Scientist: The target is an FMN-binding protein from Faecalibacterium, possibly just one domain of it. Its candidate site includes a helix and nearby loops, and the binder is a nanobody.

Target sequence: MILGCTLAAALVLTGCMNSNSGANSASQSHSTSGTASGSSASQTEDRSGWRTGMSVLTEMTEQDKNGKLNTITAAVVLDGEGRIRDVQLDELELTVTADDTGKVDLPSDHRTKRQKGEDYPLAAVSSLKAGWAEQVDAFGRWLTGKTADQVRGLELDTDGKAQDADLLSGCTIAVESYRNAVLRACADAREMS

Starting nanobody: QVQLVESGGGLVQAGGSLRLSCAASGFTFSDAPFRWYRQAPGKEREWVAAISAGDGSTYYADSVKGRFTISRDNAKNTVYLQMNSLKPEDTAVYYCNVVLNPEGRNRNEYWGQGTQVTVSA

A model of the two together, with the target as the first chain:
């Protein structure tokens, strides 16, 4: 999620969602984060109706003597018009193997794809020569500004890859599961308190 | 049928070299990226090196950079791993891996049977 690389001139505004969950006493103000000038006009922005949501989608498959688990986590921030203002995506992929005697080898490396970085070697097999986080962050940038209905309308080929030319310039991996996780996170979204 | 057959493993003293080969068949070799993995007893299978289709760009895990070189010979349908300056910690079964449709939903990986590399002190 690199809103800020170009723009966030340090925005990381996501950390600015300081809702006091549980504080329902009209303290809508909790964002006394002051009037930091500079990187954003967002501190003066009316955030009435903004929501946050999350989802976890797990798929498990079995091939030969291997069990494979893929878990996608999505978190979204929606503004009062239901547009995505920020999205975070990560994926855990674990493989459990067994030898010919049926002895199970449990994986000891439990890092997500984002935590692995280059230790998850997608760039070498990608037509963009870009890693997983790089491509998923490009998807996140494409999602920003869109409503759930617009995200649902993203056309995919039979392989789950996007057919949108702007998105394809930065993300050529299959996005179907990530889109589904984002849509579920949007449906989960609840008003910030 | 996709087949990957590794060879070239063996016993070698620390500081020595080995060259592994992976003969591939059953798909269009020049269209596919390849990877080498290794697995030491009691440890996870770990990625070692990769080589792209097309321009042959190479990638390496930090633990082997500068010591190992992956290459491919499209005319012989063979991928190589040249291993230099071997250390006892390089002892493992080495596996060749090919990824078909690497960015799609129906991405498929295929593995060879592996070749043992043992590095003695």

Colleague: Every structure and outcome here is predicted rather than measured. Numbering runs sequentially along each chain. Initially, CDR1 and CDR2 sit around target Pro121, Ala124, Val125 and Lys129, while binder Glu103 in CDR3 hydrogen-bonds to target Ser126, Ser127 and Thr172. Each step mutates the incumbent, the best nanobody so far, and only improvements carry forward.

Scientist: Would p.Arg35Phe/p.Ser52Phe/p.Gly104Ala be expected to raise or lower binding?

Colleague: Lower it, most likely. Arg35 in CDR1 rests on target Pro121, Ser52 in CDR2 grazes target Ala124, and Gly104 in CDR3 skims target Asp159. Two new rings may crowd the interface, but the variant has no dependable pose to check.

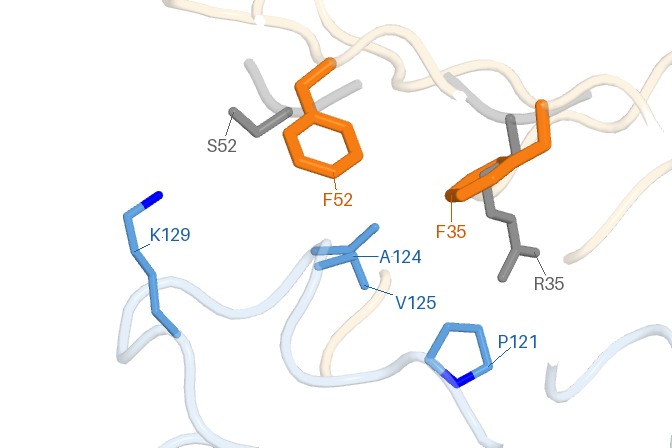
Binder p.Ser52Phe/p.Arg35Phe with target Pro121, Ala124 and Val125, showing old side chains in gray, new in orange and target residues in blue. The close-ups each come from a single predicted structure, whose polar contacts are dashed; the text counts only contacts that most of the models share.

Scientist: Should I prioritize p.Arg35Lys/p.Asp55Leu/p.Tyr59Val?

Colleague: No, predicted binding falls sharply, and the pose is uncertain. Lysine keeps position 35 positive, but in CDR2, leucine cannot make Asp55's salt bridge to target Lys129, and valine may fall short of target Ala124, where Tyr59 rests.

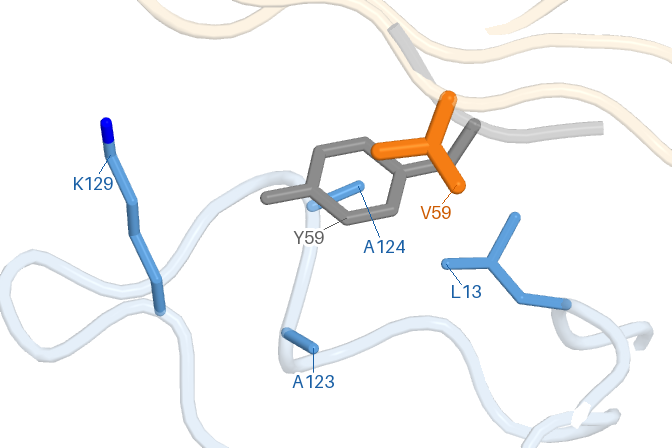
Binder p.Tyr59Val with target Ala123, Ala124 and Lys129.

Scientist: How would you categorise p.Arg105Pro/p.Asn106Gly/p.Arg107Asn?

Colleague: Affinity-reducing, as modelled. In CDR3, Arg105 forms a salt bridge with target Glu176 and backbone hydrogen bonds with target Asp159, which Asn106 brushes. Proline lacks both the charge and the backbone NH. That may outweigh removing Arg107's repulsion with target Lys68, though no clear pose emerges.

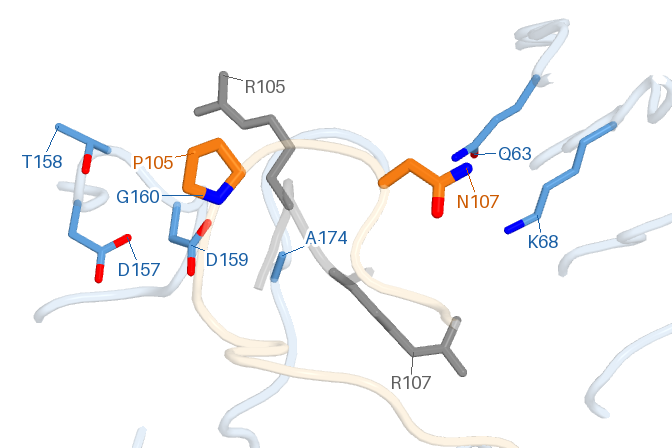
Binder p.Arg107Asn/p.Arg105Pro, overlaid on the earlier pose, with target Lys68, Thr158 and Asp159.

Scientist: Is p.Pro33Asn/p.Arg105Phe/p.Arg107Phe bad news for predicted binding?

Colleague: Yes, very bad news in the prediction, with no settled placement. Pro33 in CDR1 lies against target Val125, a nonpolar partner that probably suits asparagine poorly, and phenylalanine cannot replace Arg105's salt bridge.

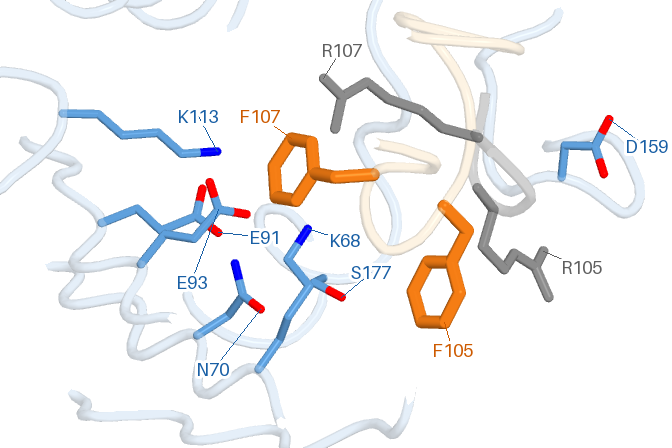
Binder p.Arg105Phe/p.Arg107Phe with target Lys68, Glu91, Glu93 and Asp159.

Scientist: Does modelled binding get worse or better with p.Ala50Pro/p.Pro102Leu?

Colleague: Much worse, most likely. Ala50 in CDR2 just reaches target Ala124, and Pro102 in CDR3 leans on target Val125. Adding one proline and removing another could disturb both backbones, although the new geometry is unresolved.

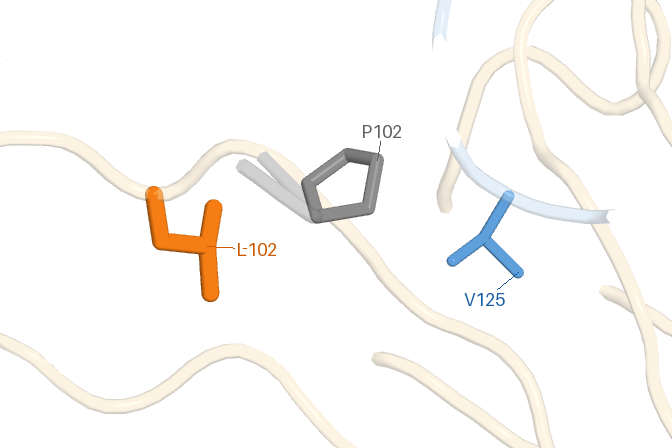
Binder p.Pro102Leu, overlaid on the earlier pose, with target Val125.

Scientist: Is p.Ser57Asp/p.Asn101Asp predicted to raise or lower binding?

Colleague: Lower it, most likely. Ser57 in CDR2 hydrogen-bonds to target Lys129, which might welcome an acid. But Asn101 in CDR3 hydrogen-bonds to target Asp159, which might repel one. The variant's own contacts remain uncertain.

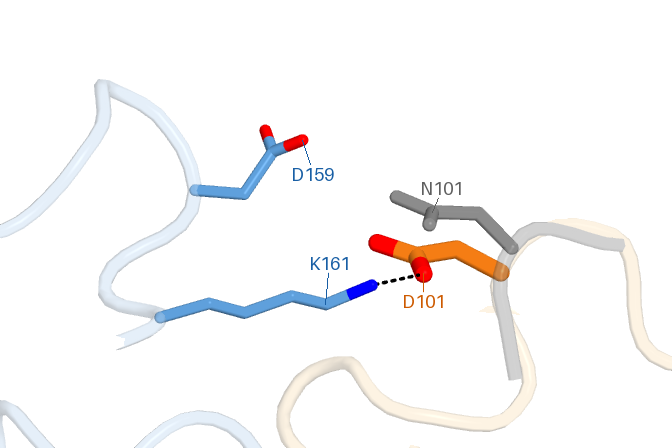
Binder p.Asn101Asp with target Asp159 and Lys161.

Scientist: Is p.Ala32Gly/p.Asn101Asp/p.Asn106Asp worth prioritizing?

Colleague: No, expected binding falls, and no reliable pose is found. Ala32 in CDR1 has no consistent partner. Both asparagines lie by target Asp159, so making them acidic could again bring like charges together.

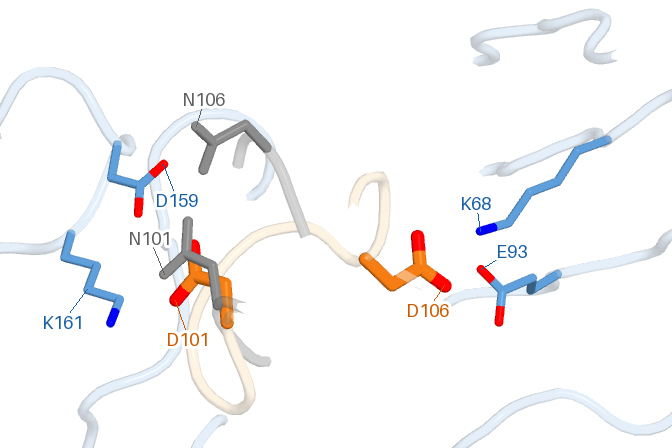
Binder p.Asn106Asp/p.Asn101Asp, overlaid on the earlier pose, with target Lys68, Asp159 and Lys161.

Scientist: Which category fits p.Ser52Thr/p.Arg107Asn?

Colleague: Predicted affinity-reducing. Threonine adds just a methyl group near target Ala124, and asparagine removes a positive charge beside target Lys68. Those contacts don't explain the loss, and the variant cannot be placed with confidence.

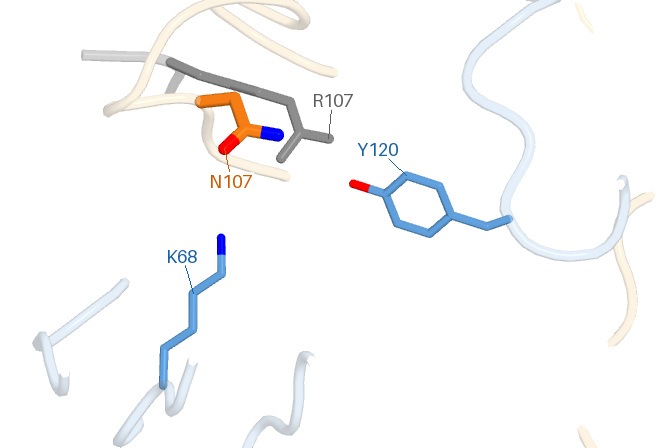
Binder p.Arg107Asn with target Lys68 and Tyr120.

Scientist: Does p.Asn101Asp/p.Gly104Thr spell trouble?

Colleague: Yes, the computed drop is large and the pose unclear. Asp101 may again repel target Asp159, while branched threonine could crowd the spot where Gly104 skims target Asp159, Lys161 and Ala174.

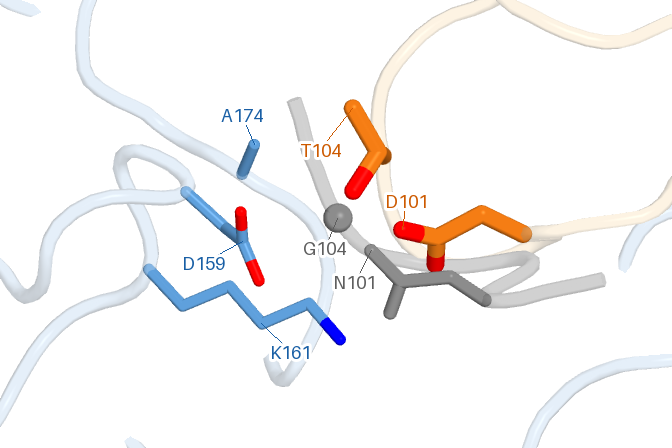
Binder p.Gly104Thr/p.Asn101Asp with target Asp159, Lys161 and Ala174.

Scientist: Is predicted binding worse or better with p.Asp55Trp/p.Gly104Asp?

Colleague: Much worse, most likely. Bulky tryptophan gives up the salt bridge to target Lys129, and Asp104 could put an acid near target Asp159. Without a trustworthy pose, either cause is conjecture.

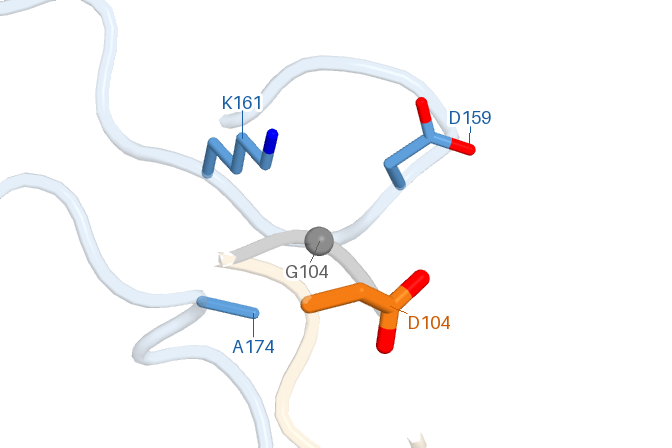
Binder p.Gly104Asp with target Asp159, Lys161 and Ala174.

Scientist: Is p.Asp55Asn/p.Asn106Lys expected to raise or lower binding?

Colleague: It is predicted to lower binding considerably. Asparagine keeps Asp55's shape without the charge that pairs with target Lys129, which may matter in the incumbent's arrangement. Lys106 could in principle pair with target Asp159, but no firm pose supports that.

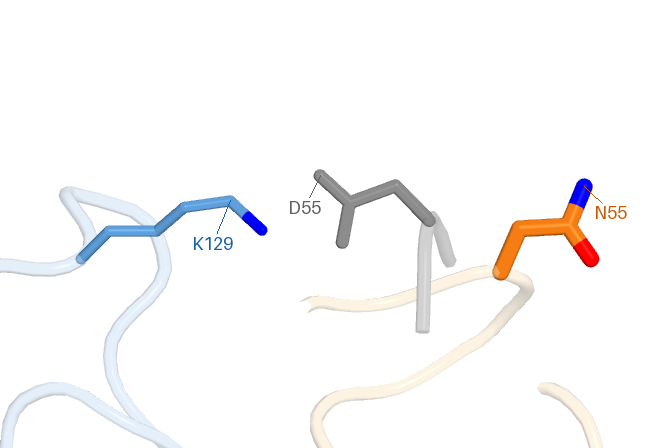
Binder p.Asp55Asn, overlaid on the earlier pose, with target Lys129.

Scientist: Should p.Asn101Arg/p.Arg107Phe be a priority?

Colleague: No, modelled binding falls steeply, leaving the placement in doubt. On paper, Arg101 complements target Asp159 and Phe107 ends the repulsion with target Lys68, so the incumbent's contacts offer little explanation.

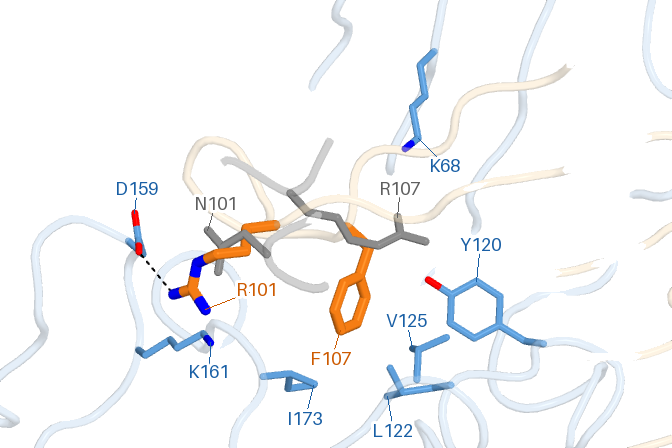
Binder p.Arg107Phe/p.Asn101Arg with target Lys68, Tyr120 and Asp159.

Scientist: How do you classify p.Ile51Met/p.Arg107Leu?

Colleague: Affinity-reducing, by prediction, with an unresolved pose. Ile51 in CDR2 makes no lasting target contact. Every variant replacing Arg107 has lost, so it may be useful despite neighbouring target Lys68, though it is never changed alone.

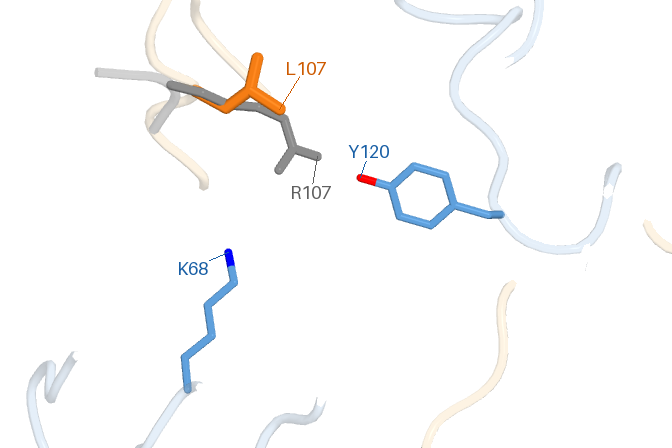
Binder p.Arg107Leu, overlaid on the earlier pose, with target Lys68 and Tyr120.

Scientist: Is p.Arg35Leu/p.Ser52Thr/p.Asn106Leu bad news?

Colleague: No, it's good news: predicted binding rises, and this becomes the incumbent. Leu35 keeps the contact with target Pro121, plausibly matching that nonpolar ring better than arginine does. Thr52 still only grazes target Ala124, and it also appears in a losing variant. Leu106 brushes target Thr61 instead of Asp159, and Arg105 loses its salt bridge to target Glu176. No single mutation can take the credit.

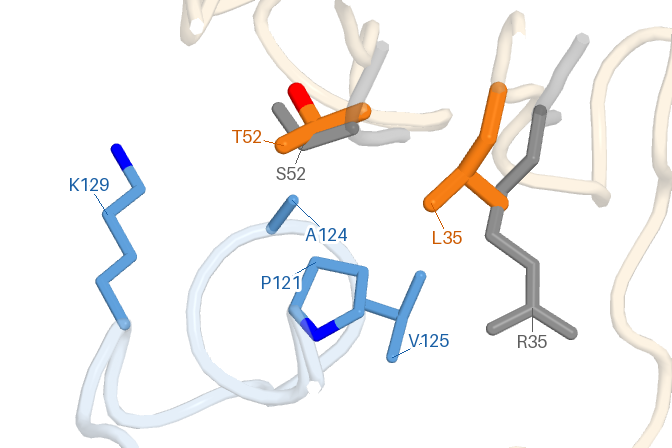
Binder p.Arg35Leu/p.Ser52Thr with target Pro121, Ala124 and Val125.

Scientist: Does computed binding get worse or better with p.Pro33Leu/p.Gly104Ser?

Colleague: Much better, most likely, so both mutations join the incumbent. Leu33 stays on target Val125, perhaps covering it more fully, while position 104 moves from the target's Asp159 region to brush Tyr120. The whole pose shifts. In the binder framework, Tyr37 now hydrogen-bonds to the backbone of target Asp119, Glu44 moves its packing from target Asp109 to Arg111, and Arg45's backbone bonds to that same arginine. Asp55 and Ser57 both release target Lys129, so those links appear dispensable here. The gain may owe more to this rearrangement than to either side chain.

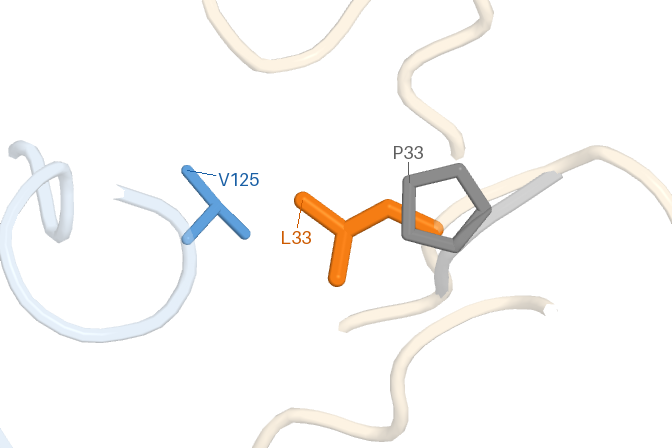
Binder p.Pro33Leu with target Val125, with the old binder overlaid on the new pose.

Scientist: Relative to that incumbent, would p.Leu35Ser/p.Glu109Pro be expected to raise or lower binding?

Colleague: Lower it greatly, most likely, with no convincing pose. Small, polar serine probably cannot cover target Pro121 as Leu35 does. Glu109 only skims target Asn66, but proline there could distort CDR3.

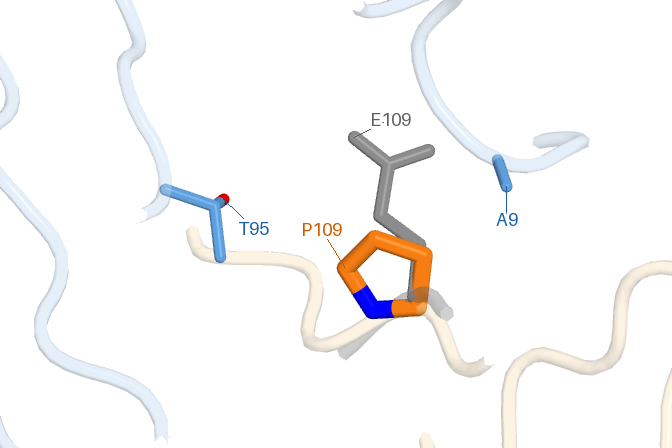
Binder p.Glu109Pro with target Ala9 and Thr95.

Scientist: Should I prioritize p.Asn101Tyr/p.Arg105Asn/p.Arg107Asp?

Colleague: No, predicted binding falls a long way. In the incumbent, Arg105 forms salt bridges with target Glu59 and Glu91, hydrogen-bonds to target Ser177 and lies against target Tyr178. Asn105 merely brushes target Tyr120 and Leu122. Arg107 rests on target Tyr120, its backbone bonded to target Lys68 and Glu93. Asp107 keeps the Lys68 bond and gains links to target Lys113 and Tyr120, but sits near the like charges of target Glu91 and Glu93. Tyr101 loses Asn101's slight touch on target Gln63.

The pose also shifts, separating Leu35 from target Pro121 and Tyr37 from target Asp119, and new packing elsewhere apparently cannot compensate. I infer that the target's acidic strands favor a positive CDR3.

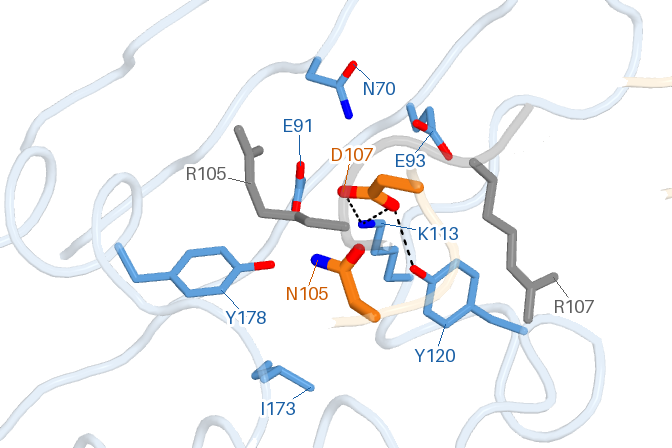
Binder p.Arg107Asp/p.Arg105Asn with target Glu91, Glu93, Lys113 and Tyr120.

Scientist: How would you categorise p.Leu35Val/p.Asn101Thr/p.Arg107Tyr?

Colleague: Strongly affinity-reducing, as computed, and the pose is indeterminate. Valine may be too short for target Pro121, threonine alters only a marginal contact with target Gln63, and tyrosine removes Arg107's charge near target Glu93.

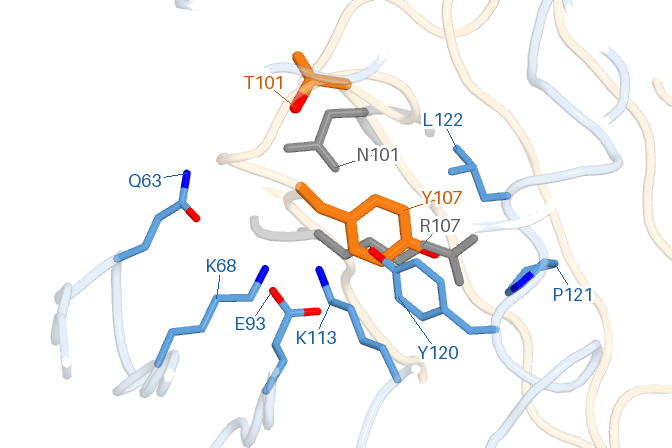
Binder p.Arg107Tyr/p.Asn101Thr with target Gln63, Lys68, Glu93 and Tyr120.

Scientist: Which design comes out best overall?

Colleague: The one carrying p.Pro33Leu/p.Arg35Leu/p.Ser52Thr/p.Gly104Ser/p.Asn106Leu. It is predicted to bind far better than the start, though its modelled interface is only moderately certain.

Final nanobody: QVQLVESGGGLVQAGGSLRLSCAASGFTFSDALFLWYRQAPGKEREWVAAITAGDGSTYYADSVKGRFTISRDNAKNTVYLQMNSLKPEDTAVYYCNVVLNPESRLRNEYWGQGTQVTVSA

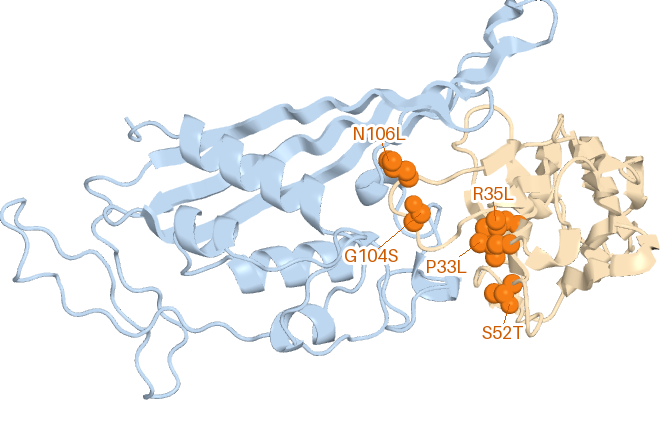
The whole final complex, with the target in pale blue, the binder in pale orange and side chains that differ from the start as orange spheres.

Scientist: So what does this target want from a binder?

Colleague: The predictions favor nonpolar cover for its helix and adjoining loop: binder Leu33 and Pro102 on target Val125, Leu35 and Trp47 on target Pro121, and Tyr59 on target Ala124. The framework adds polar anchors, with Tyr37 and Trp47 bonding to target Asp119, and Glu44 and Arg45 engaging target Arg111.

In CDR3, they favor long, positive side chains: Arg105 paired with target Glu59 and Glu91, and Arg107 lying on target Tyr120. Leu106 packs against target Asn70, while polar Asn108 and Tyr110 hydrogen-bond to target Asp64.

They disfavor replacing either CDR3 arginine, adding acids to that loop, introducing prolines, or shrinking Leu35. Since the mutations always come in groups, each of these preferences remains an inference.